Client: The target is the Activator of Hsp90 ATPase homologue 1/2-like C-terminal domain-containing protein: MQDIIQREISINASREKIYEAISNPEKVIQWFPETIEGHYTKGEQPVFGFGDHGKNQVYIVDAVPVEYFAFRWVPGGNHFIGDVLSVATTLVEFQISEEQNGSCQVTVKESGFAGLPHDIAESSFNQNSGGWEFMLGRFESYFTEQ

The starting antibody Fv, numbered sequentially along each chain, is: VH: QVQLQESGPGLVKPSETLSLTCTVSGFRGSGLLIHWVRQAPGKGLEWLGVISRSGFTYYNTPFTSRLTISVDTSKNQFSLKLSSVTAADTAVYYCARSGIKFIKHWGQGTLVTVSS VL: EIVLTQSPDFQSVTPKEKVTITCRASQSYVKLVHWYQQKPDQSPKLLIKHTSDLVSGIPSRFSGSGSGTDFTLTINSLEAEDAATYYCQQSSFTRLTFGQGTKLEIK

Structure prediction before any mutation:
Amino acid sequence: MQDIIQREISINASREKIYEAISNPEKVIQWFPETIEGHYTKGEQPVFGFGDHGKNQVYIVDAVPVEYFAFRWVPGGNHFIGDVLSVATTLVEFQISEEQNGSCQVTVKESGFAGLPHDIAESSFNQNSGGWEFMLGRFESYFTEQ
Amino acid sequence: QVQLQESGPGLVKPSETLSLTCTVSGFRGSGLLIHWVRQAPGKGLEWLGVISRSGFTYYNTPFTSRLTISVDTSKNQFSLKLSSVTAADTAVYYCARSGIKFIKHWGQGTLVTVSS
Amino acid sequence: EIVLTQSPDFQSVTPKEKVTITCRASQSYVKLVHWYQQKPDQSPKLLIKHTSDLVSGIPSRFSGSGSGTDFTLTINSLEAEDAATYYCQQSSFTRLTFGQGTKLEIK
Repeated sequence: MQDIIQREISINASREKIYEAISNPEKVIQWFPETIEGHYTKGEQPVFGFGDHGKNQVYIVDAVPVEYFAFRWVPGGNHFIGDVLSVATTLVEFQISEEQNGSCQVTVKESGFAGLPHDIAESSFNQNSGGWEFMLGRFESYFTEQ
Repeated sequence: QVQLQESGPGLVKPSETLSLTCTVSGFRGSGLLIHWVRQAPGKGLEWLGVISRSGFTYYNTPFTSRLTISVDTSKNQFSLKLSSVTAADTAVYYCARSGIKFIKHWGQGTLVTVSS
Repeated sequence: EIVLTQSPDFQSVTPKEKVTITCRASQSYVKLVHWYQQKPDQSPKLLIKHTSDLVSGIPSRFSGSGSGTDFTLTINSLEAEDAATYYCQQSSFTRLTFGQGTKLEIK
């Protein structure tokens, strides 16, 4: 059973602009969820909307300016709404680091699939593997289309 | 500059498989997303599906049983196969590269006619 | 399922007129649309992204706006070269949806 999805992408932008694209609800909806309902800050549980694909409640775990942003959710096509802390979830972590050439590496890691219920663990891993590749393609385009 | 070129047979017999190739040049990023869109004569644009460079796909719901989109990264080529075609599948087929949630670059399009 | 309904389907127009094309989304979570122009025997061409952002190289007579689920493409002082079919488009998750198209002809 695979437990971790990890993807890395190099972005030719400042750490500040990269962090803002992840942590500012008005920016993140340009490349990731379509809508965010509620407060997008540490300790809150906003709802990500993905149009007719569904809605996912998330729990914002941490937001460390220009370095790190993390949330928990029920992954895959399960579209959970409720108290995220009361159910089995995966952890999504964005990590930003500078490269020598003035670009930044952005790492997206989602972990904890092995702790999910048996009937959703493998499908959630497979679905989110594809989902992150698509969303990181849009994330890269976000910085080239500004 | 990103360029996309469709190629494949212009005529396909009913019940057979339509097969097209899209060759992409001028793109250097890691986040390439390629869509297939078709347009029946005199009709509007119809989205068929999308593929990432690593081969992850999403298909439009009516096509899930007949459509396969694939990639050959060694040749920088993306392929579309549509099985069991009928006259209703006659269309101009486009491959296209998306940006953020819109299509940024379109191929030239290639007409495929399904006729016995 | 998301449907984008354009109006009108067809319009015969005179050069120099102001032309307005509408696109209505069936779902309230559609916040942005994009507009394409397609001339006969050509590929579609992006005109406006994110509802109102004019693409580089597109004439300033084209503009876009939106409110709620209603989105508008406007051509101020139409030129003969603007005779084409126009499409709105949205993205939901990874899926794209196009409106049915609006054909403009020069009178």

Consultant: Every structure and effect on binding here is a computed prediction rather than a measurement.

Client: Would heavy-chain K101R, in CDR-H3, strengthen the antibody's grip?

Consultant: Yes, it strengthens predicted binding and becomes the current lead. Lysine forms a salt bridge with target Glu34 and a hydrogen bond to the backbone of Ile29. Arginine gives up packing against target Trp31 and sits near the positive Arg138, but keeps both bonds and also reaches the backbones of Gln30 and Phe32. Its extra hydrogen-bond donors probably suit this cluster of carbonyls.

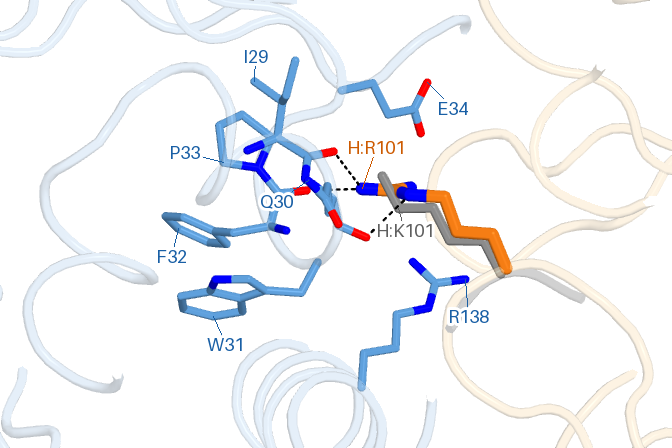
Heavy-chain K101R, with the old side chain gray, the new one orange, and target Ile29 through Glu34 and Arg138 blue. Throughout, dashed lines are the polar contacts of just the one model drawn; the description keeps to bonds found in a majority of the models.

Client: Would a heavy-chain F56N mutant, in CDR-H2, lose grip?

Consultant: Yes, its grip is expected to loosen. Phenylalanine lies against the target helix at Ser129, Gly130 and Glu133. Asparagine packs against Gly130 alone, and its new hydrogen bond to Glu133 apparently does not make up for the altered fit.

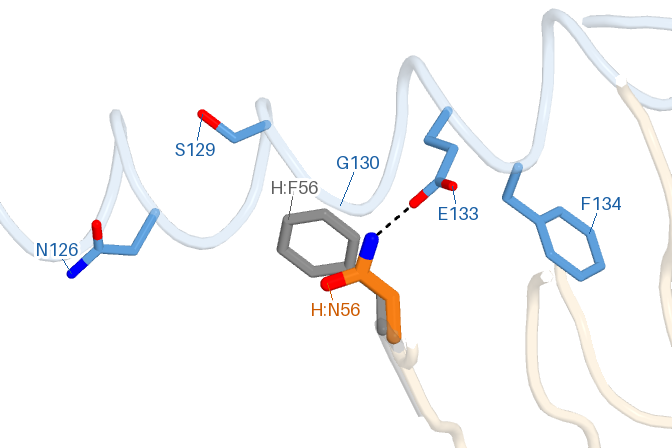
Heavy-chain F56N beside target Ser129, Gly130 and Glu133.

Client: Is binding lower or higher after heavy-chain S30H and F56V with light-chain F93Y and T94Y?

Consultant: Much lower, by prediction. Heavy-chain His30 in CDR-H1 adds packing against target Glu140, while heavy-chain Val56 trades the ring's contacts for target Phe134. In CDR-L3, Tyr93 hydrogen-bonds to target His53 but loses Phe50, Met135 and Arg138, and light-chain Tyr94 adds contacts with target Gly131 and Met135. With the changes made together, none can be singled out.

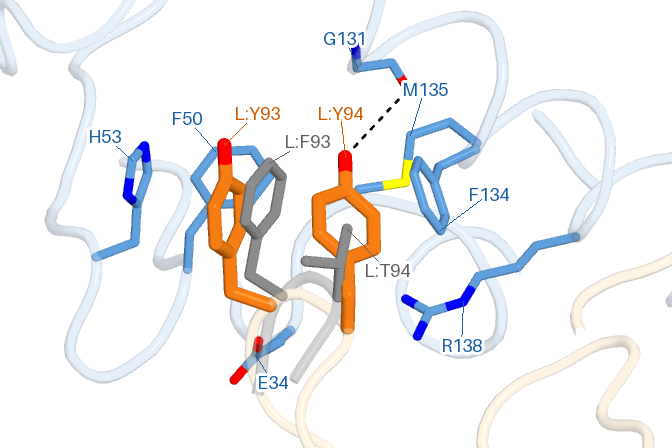
Light-chain F93Y and T94Y among target Phe50, His53, Phe134 and Met135.

Client: Does a mutant with heavy-chain G31Y, S54K, F56Y and G99L retain, exceed or fall short of the current lead's binding?

Consultant: It exceeds it in the predictions, and all four changes carry forward. In CDR-H1, Tyr31 keeps glycine's backbone bond to target Glu140, adds one to the backbone of Glu8, and rests against Ile9, Glu133, Leu136 and Gly137. In CDR-H2, Lys54 replaces a hydrogen bond to target Glu133 with a salt bridge, despite the nearby Arg7, while heavy-chain Tyr56 keeps phenylalanine's contacts. Leu99 in CDR-H3 packs against target Ser141 and Glu145, which glycine only grazes. Filling space beside the glycines may help, though no change is isolated.

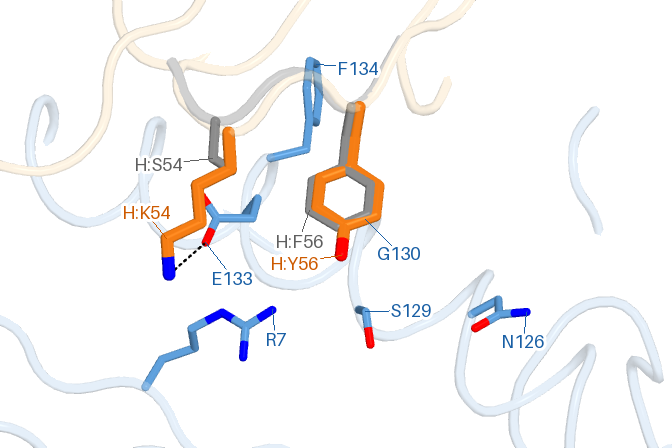
Heavy-chain F56Y and S54K near target Arg7, Ser129, Gly130 and Glu133.

Client: Is heavy-chain L33T, in CDR-H1, an upgrade?

Consultant: No, it is modelled as a sideways move, so leucine stays. The smaller threonine still touches target Phe134 but no longer Gly137, suggesting that this second contact is dispensable.

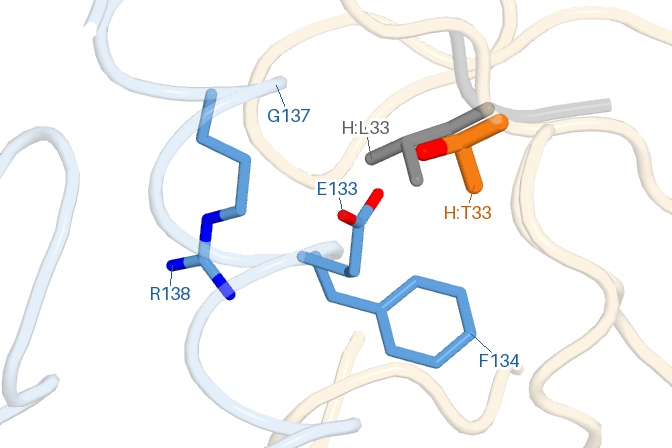
Heavy-chain L33T beside target Phe134 and Gly137.

Client: Would heavy-chain R101S tighten the hold on the target?

Consultant: No, it weakens the predicted hold. Serine makes no lasting contact, giving up the salt bridge to target Glu34 and the bonds to the backbones of Ile29, Gln30, Phe32 and Pro33. It is probably too short to reach a site that lysine engages and arginine engages more fully.

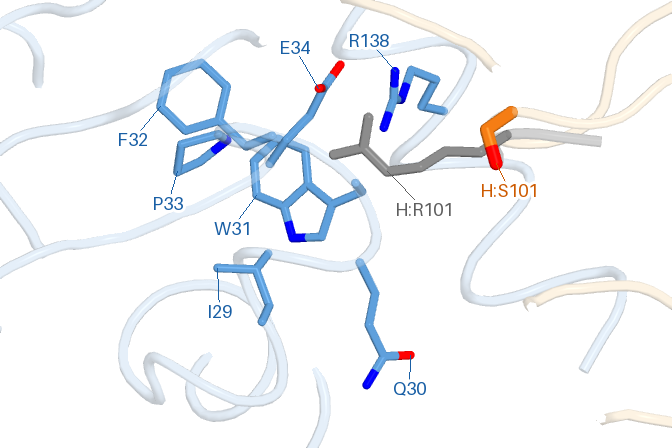
Heavy-chain R101S with target Ile29 through Glu34 and Arg138.

Client: If light-chain S92H were made in CDR-L3, would the grip loosen?

Consultant: Yes, it is predicted to loosen. Histidine keeps serine's hydrogen bonds to target Asp52 and adds packing against Gly51 and Asp52, so the local contacts do not explain the drop. Losses elsewhere, at target Ser141 and Glu145, may contribute.

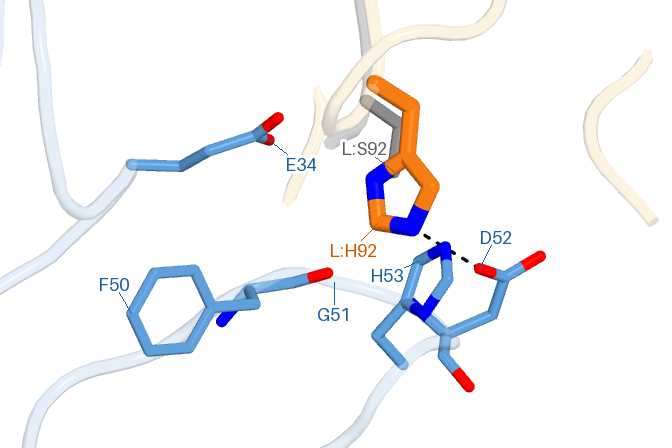
Light-chain S92H beside target Gly51, Asp52 and His53.

Client: Is binding lower or higher with heavy-chain Y31I plus light-chain S91N, F93K and T94R?

Consultant: Predicted binding is far lower. Heavy-chain Ile31 retains target Leu136, Gly137 and Glu140 but loses Glu8, Ile9 and Glu133. Light-chain Lys93 loses target Phe50, Met135 and Arg138, while light-chain Asn91 and Arg94 keep their respective partners, target Arg138 and Phe134. Removing aromatic packing and putting positive charges near a hydrophobic patch could both hurt, but their shares cannot be separated.

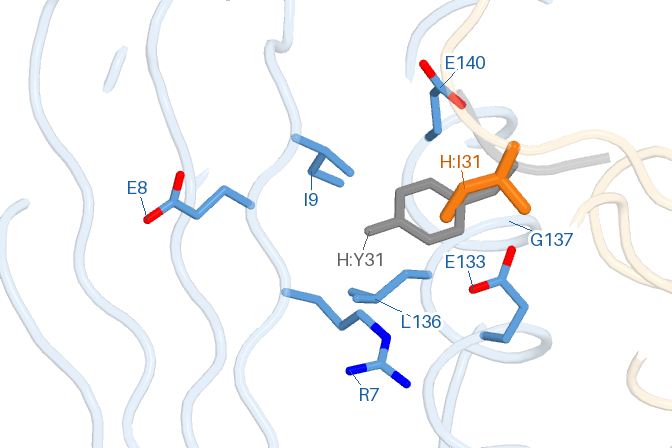
Heavy-chain Y31I among target Glu8, Ile9, Leu136, Gly137 and Glu140.

Client: Does heavy-chain F102Y, in CDR-H3, match, beat or trail the current lead?

Consultant: It matches it in computed binding and is not kept. Both rings lean on target Glu145. The hydroxyl adds a hydrogen bond there, but heavy-chain Lys104 loses its salt bridge to the same glutamate, perhaps cancelling the gain.

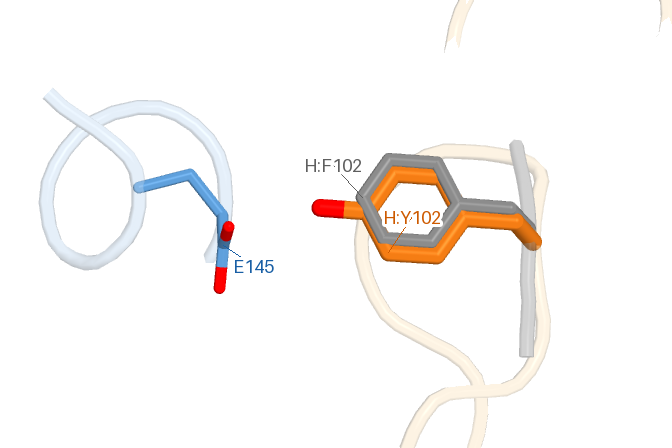
Heavy-chain F102Y beside target Glu145.

Client: Is heavy-chain S52I, in CDR-H2, an upgrade for binding?

Consultant: No, it is a predicted downgrade. Serine only brushes target Glu133, whereas isoleucine packs against Glu133 and Phe134. A bulky, wholly nonpolar group may sit poorly beside that glutamate, and heavy-chain Ile100 also loses its backbone bond to target Ser141.

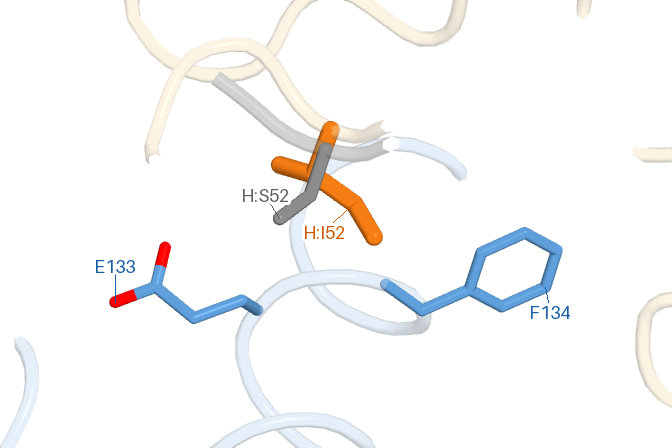
Heavy-chain S52I beside target Glu133 and Phe134.

Client: Would light-chain T94Y alone strengthen the grip?

Consultant: No, modelled binding stays roughly where it is, and threonine remains. Tyrosine keeps the contact with target Phe134 and adds Met135, but light-chain Phe93 loses that same methionine, so the packing seems merely to change hands.

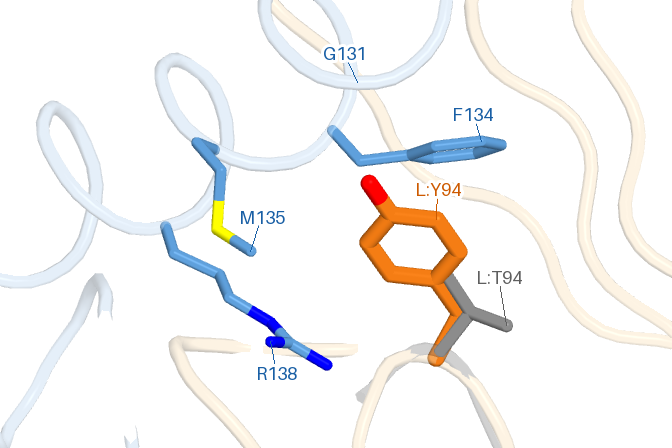
Light-chain T94Y near target Phe134 and Met135.

Client: Would a heavy-chain V50M mutant, in CDR-H2, lose its grip?

Consultant: Yes, a looser grip is expected. Both side chains touch target Phe134, but with methionine, heavy-chain Arg101 loses its salt bridge to target Glu34, and light-chain Ser91 its bond to target Arg138. Despite some new contacts, the longer side chain may unsettle its neighbours.

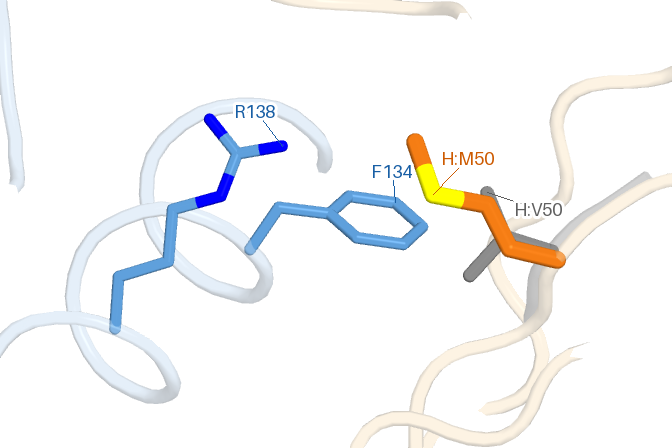
Heavy-chain V50M near target Phe134 and Arg138.

Client: Is binding lower or higher after light-chain Y29H, in CDR-L1?

Consultant: Neither; it is predicted to be essentially the same, so tyrosine stays. Tyrosine covers target Gly51 and Asp52 and bonds to the latter's backbone. Histidine still touches Gly51 and hydrogen-bonds to Asp52, so either polar ring seems to suit this loop.

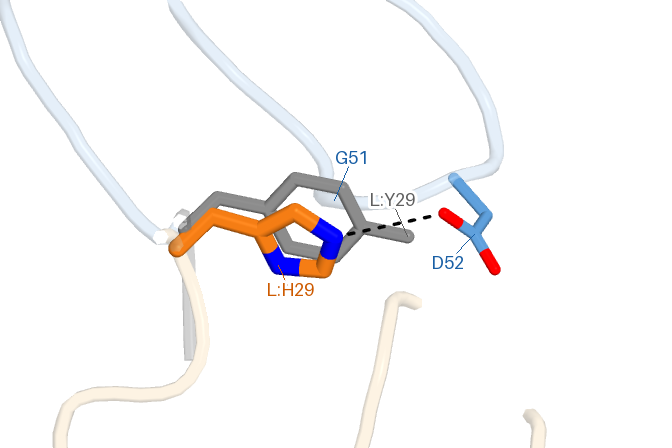
Light-chain Y29H beside target Gly51 and Asp52.

Client: Does heavy-chain Y56T retain, exceed or fall short of the current lead's binding?

Consultant: It retains it in the predictions, leaving the current lead unchanged. Threonine keeps target Gly130 but loses Ser129 and Glu133. A ring therefore seems unnecessary in this background, and lost packing alone may not explain the earlier asparagine result.

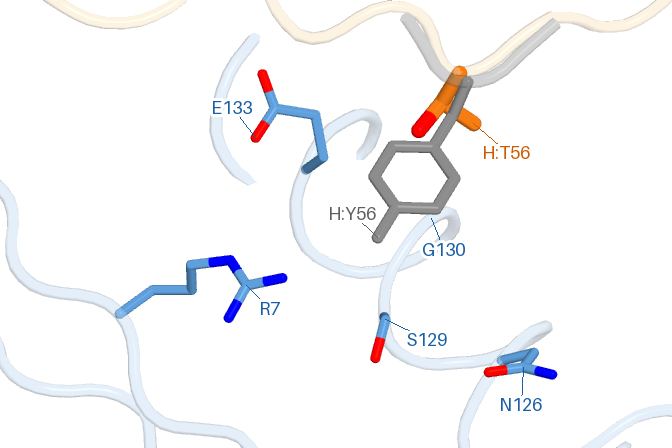
Heavy-chain Y56T beside target Ser129, Gly130 and Glu133.

Client: Is heavy-chain S52T an upgrade over the current lead?

Consultant: Yes, it is a predicted upgrade and is kept. Threonine turns serine's glancing contact into packing against target Glu133 and Phe134. Isoleucine reaches the same residues yet fares worse, so threonine's smaller size or retained hydroxyl probably makes the difference.

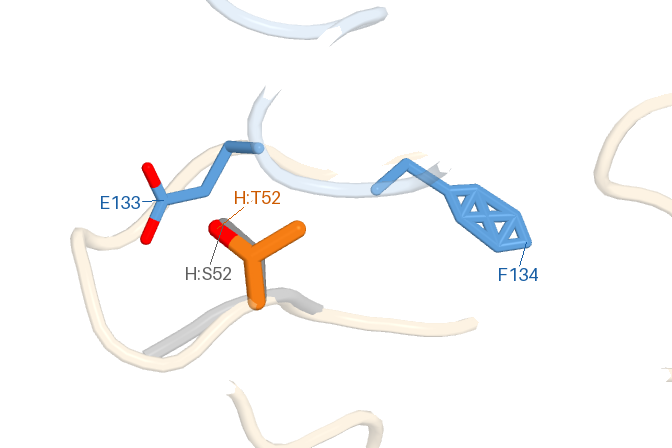
Heavy-chain S52T beside target Glu133 and Phe134.

Client: Which design is best overall?

Consultant: The one carrying heavy-chain G31Y, S52T, S54K, F56Y, G99L and K101R. It is predicted to bind far better than the starting antibody, with a confidently modelled interface. Its sequence is: VH: QVQLQESGPGLVKPSETLSLTCTVSGFRGSYLLIHWVRQAPGKGLEWLGVITRKGYTYYNTPFTSRLTISVDTSKNQFSLKLSSVTAADTAVYYCARSLIRFIKHWGQGTLVTVSS VL: EIVLTQSPDFQSVTPKEKVTITCRASQSYVKLVHWYQQKPDQSPKLLIKHTSDLVSGIPSRFSGSGSGTDFTLTINSLEAEDAATYYCQQSSFTRLTFGQGTKLEIK

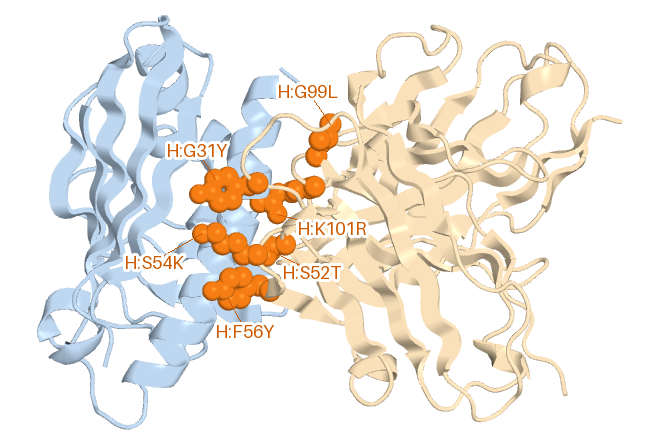
The final complex, with the target pale blue, the antibody pale orange, and side chains that differ from the start as orange spheres.

Client: What does this target want from a binder?

Consultant: The predictions favor arginine at heavy-chain 101, reaching the target backbone around Ile29 to Pro33 and the charge of Glu34, and threonine at heavy-chain 52, beside target Glu133 and Phe134. They also favor heavy-chain Tyr31, Lys54, Tyr56 and Leu99 as a group along the target helix. Light-chain Phe93, against target Phe50, His53 and Met135, looks worth keeping, though the evidence comes only from combined changes. Heavy-chain 33 and 102 and light-chain 29 and 94 tolerate the single changes tried, without gain.

The predictions argue against serine at heavy-chain 101, asparagine at 56, isoleucine at 52 and methionine at 50, and against histidine at light-chain 92. Several of these add contacts and still fare worse, so new packing appears most useful when it preserves the surrounding hydrogen bonds and salt bridges.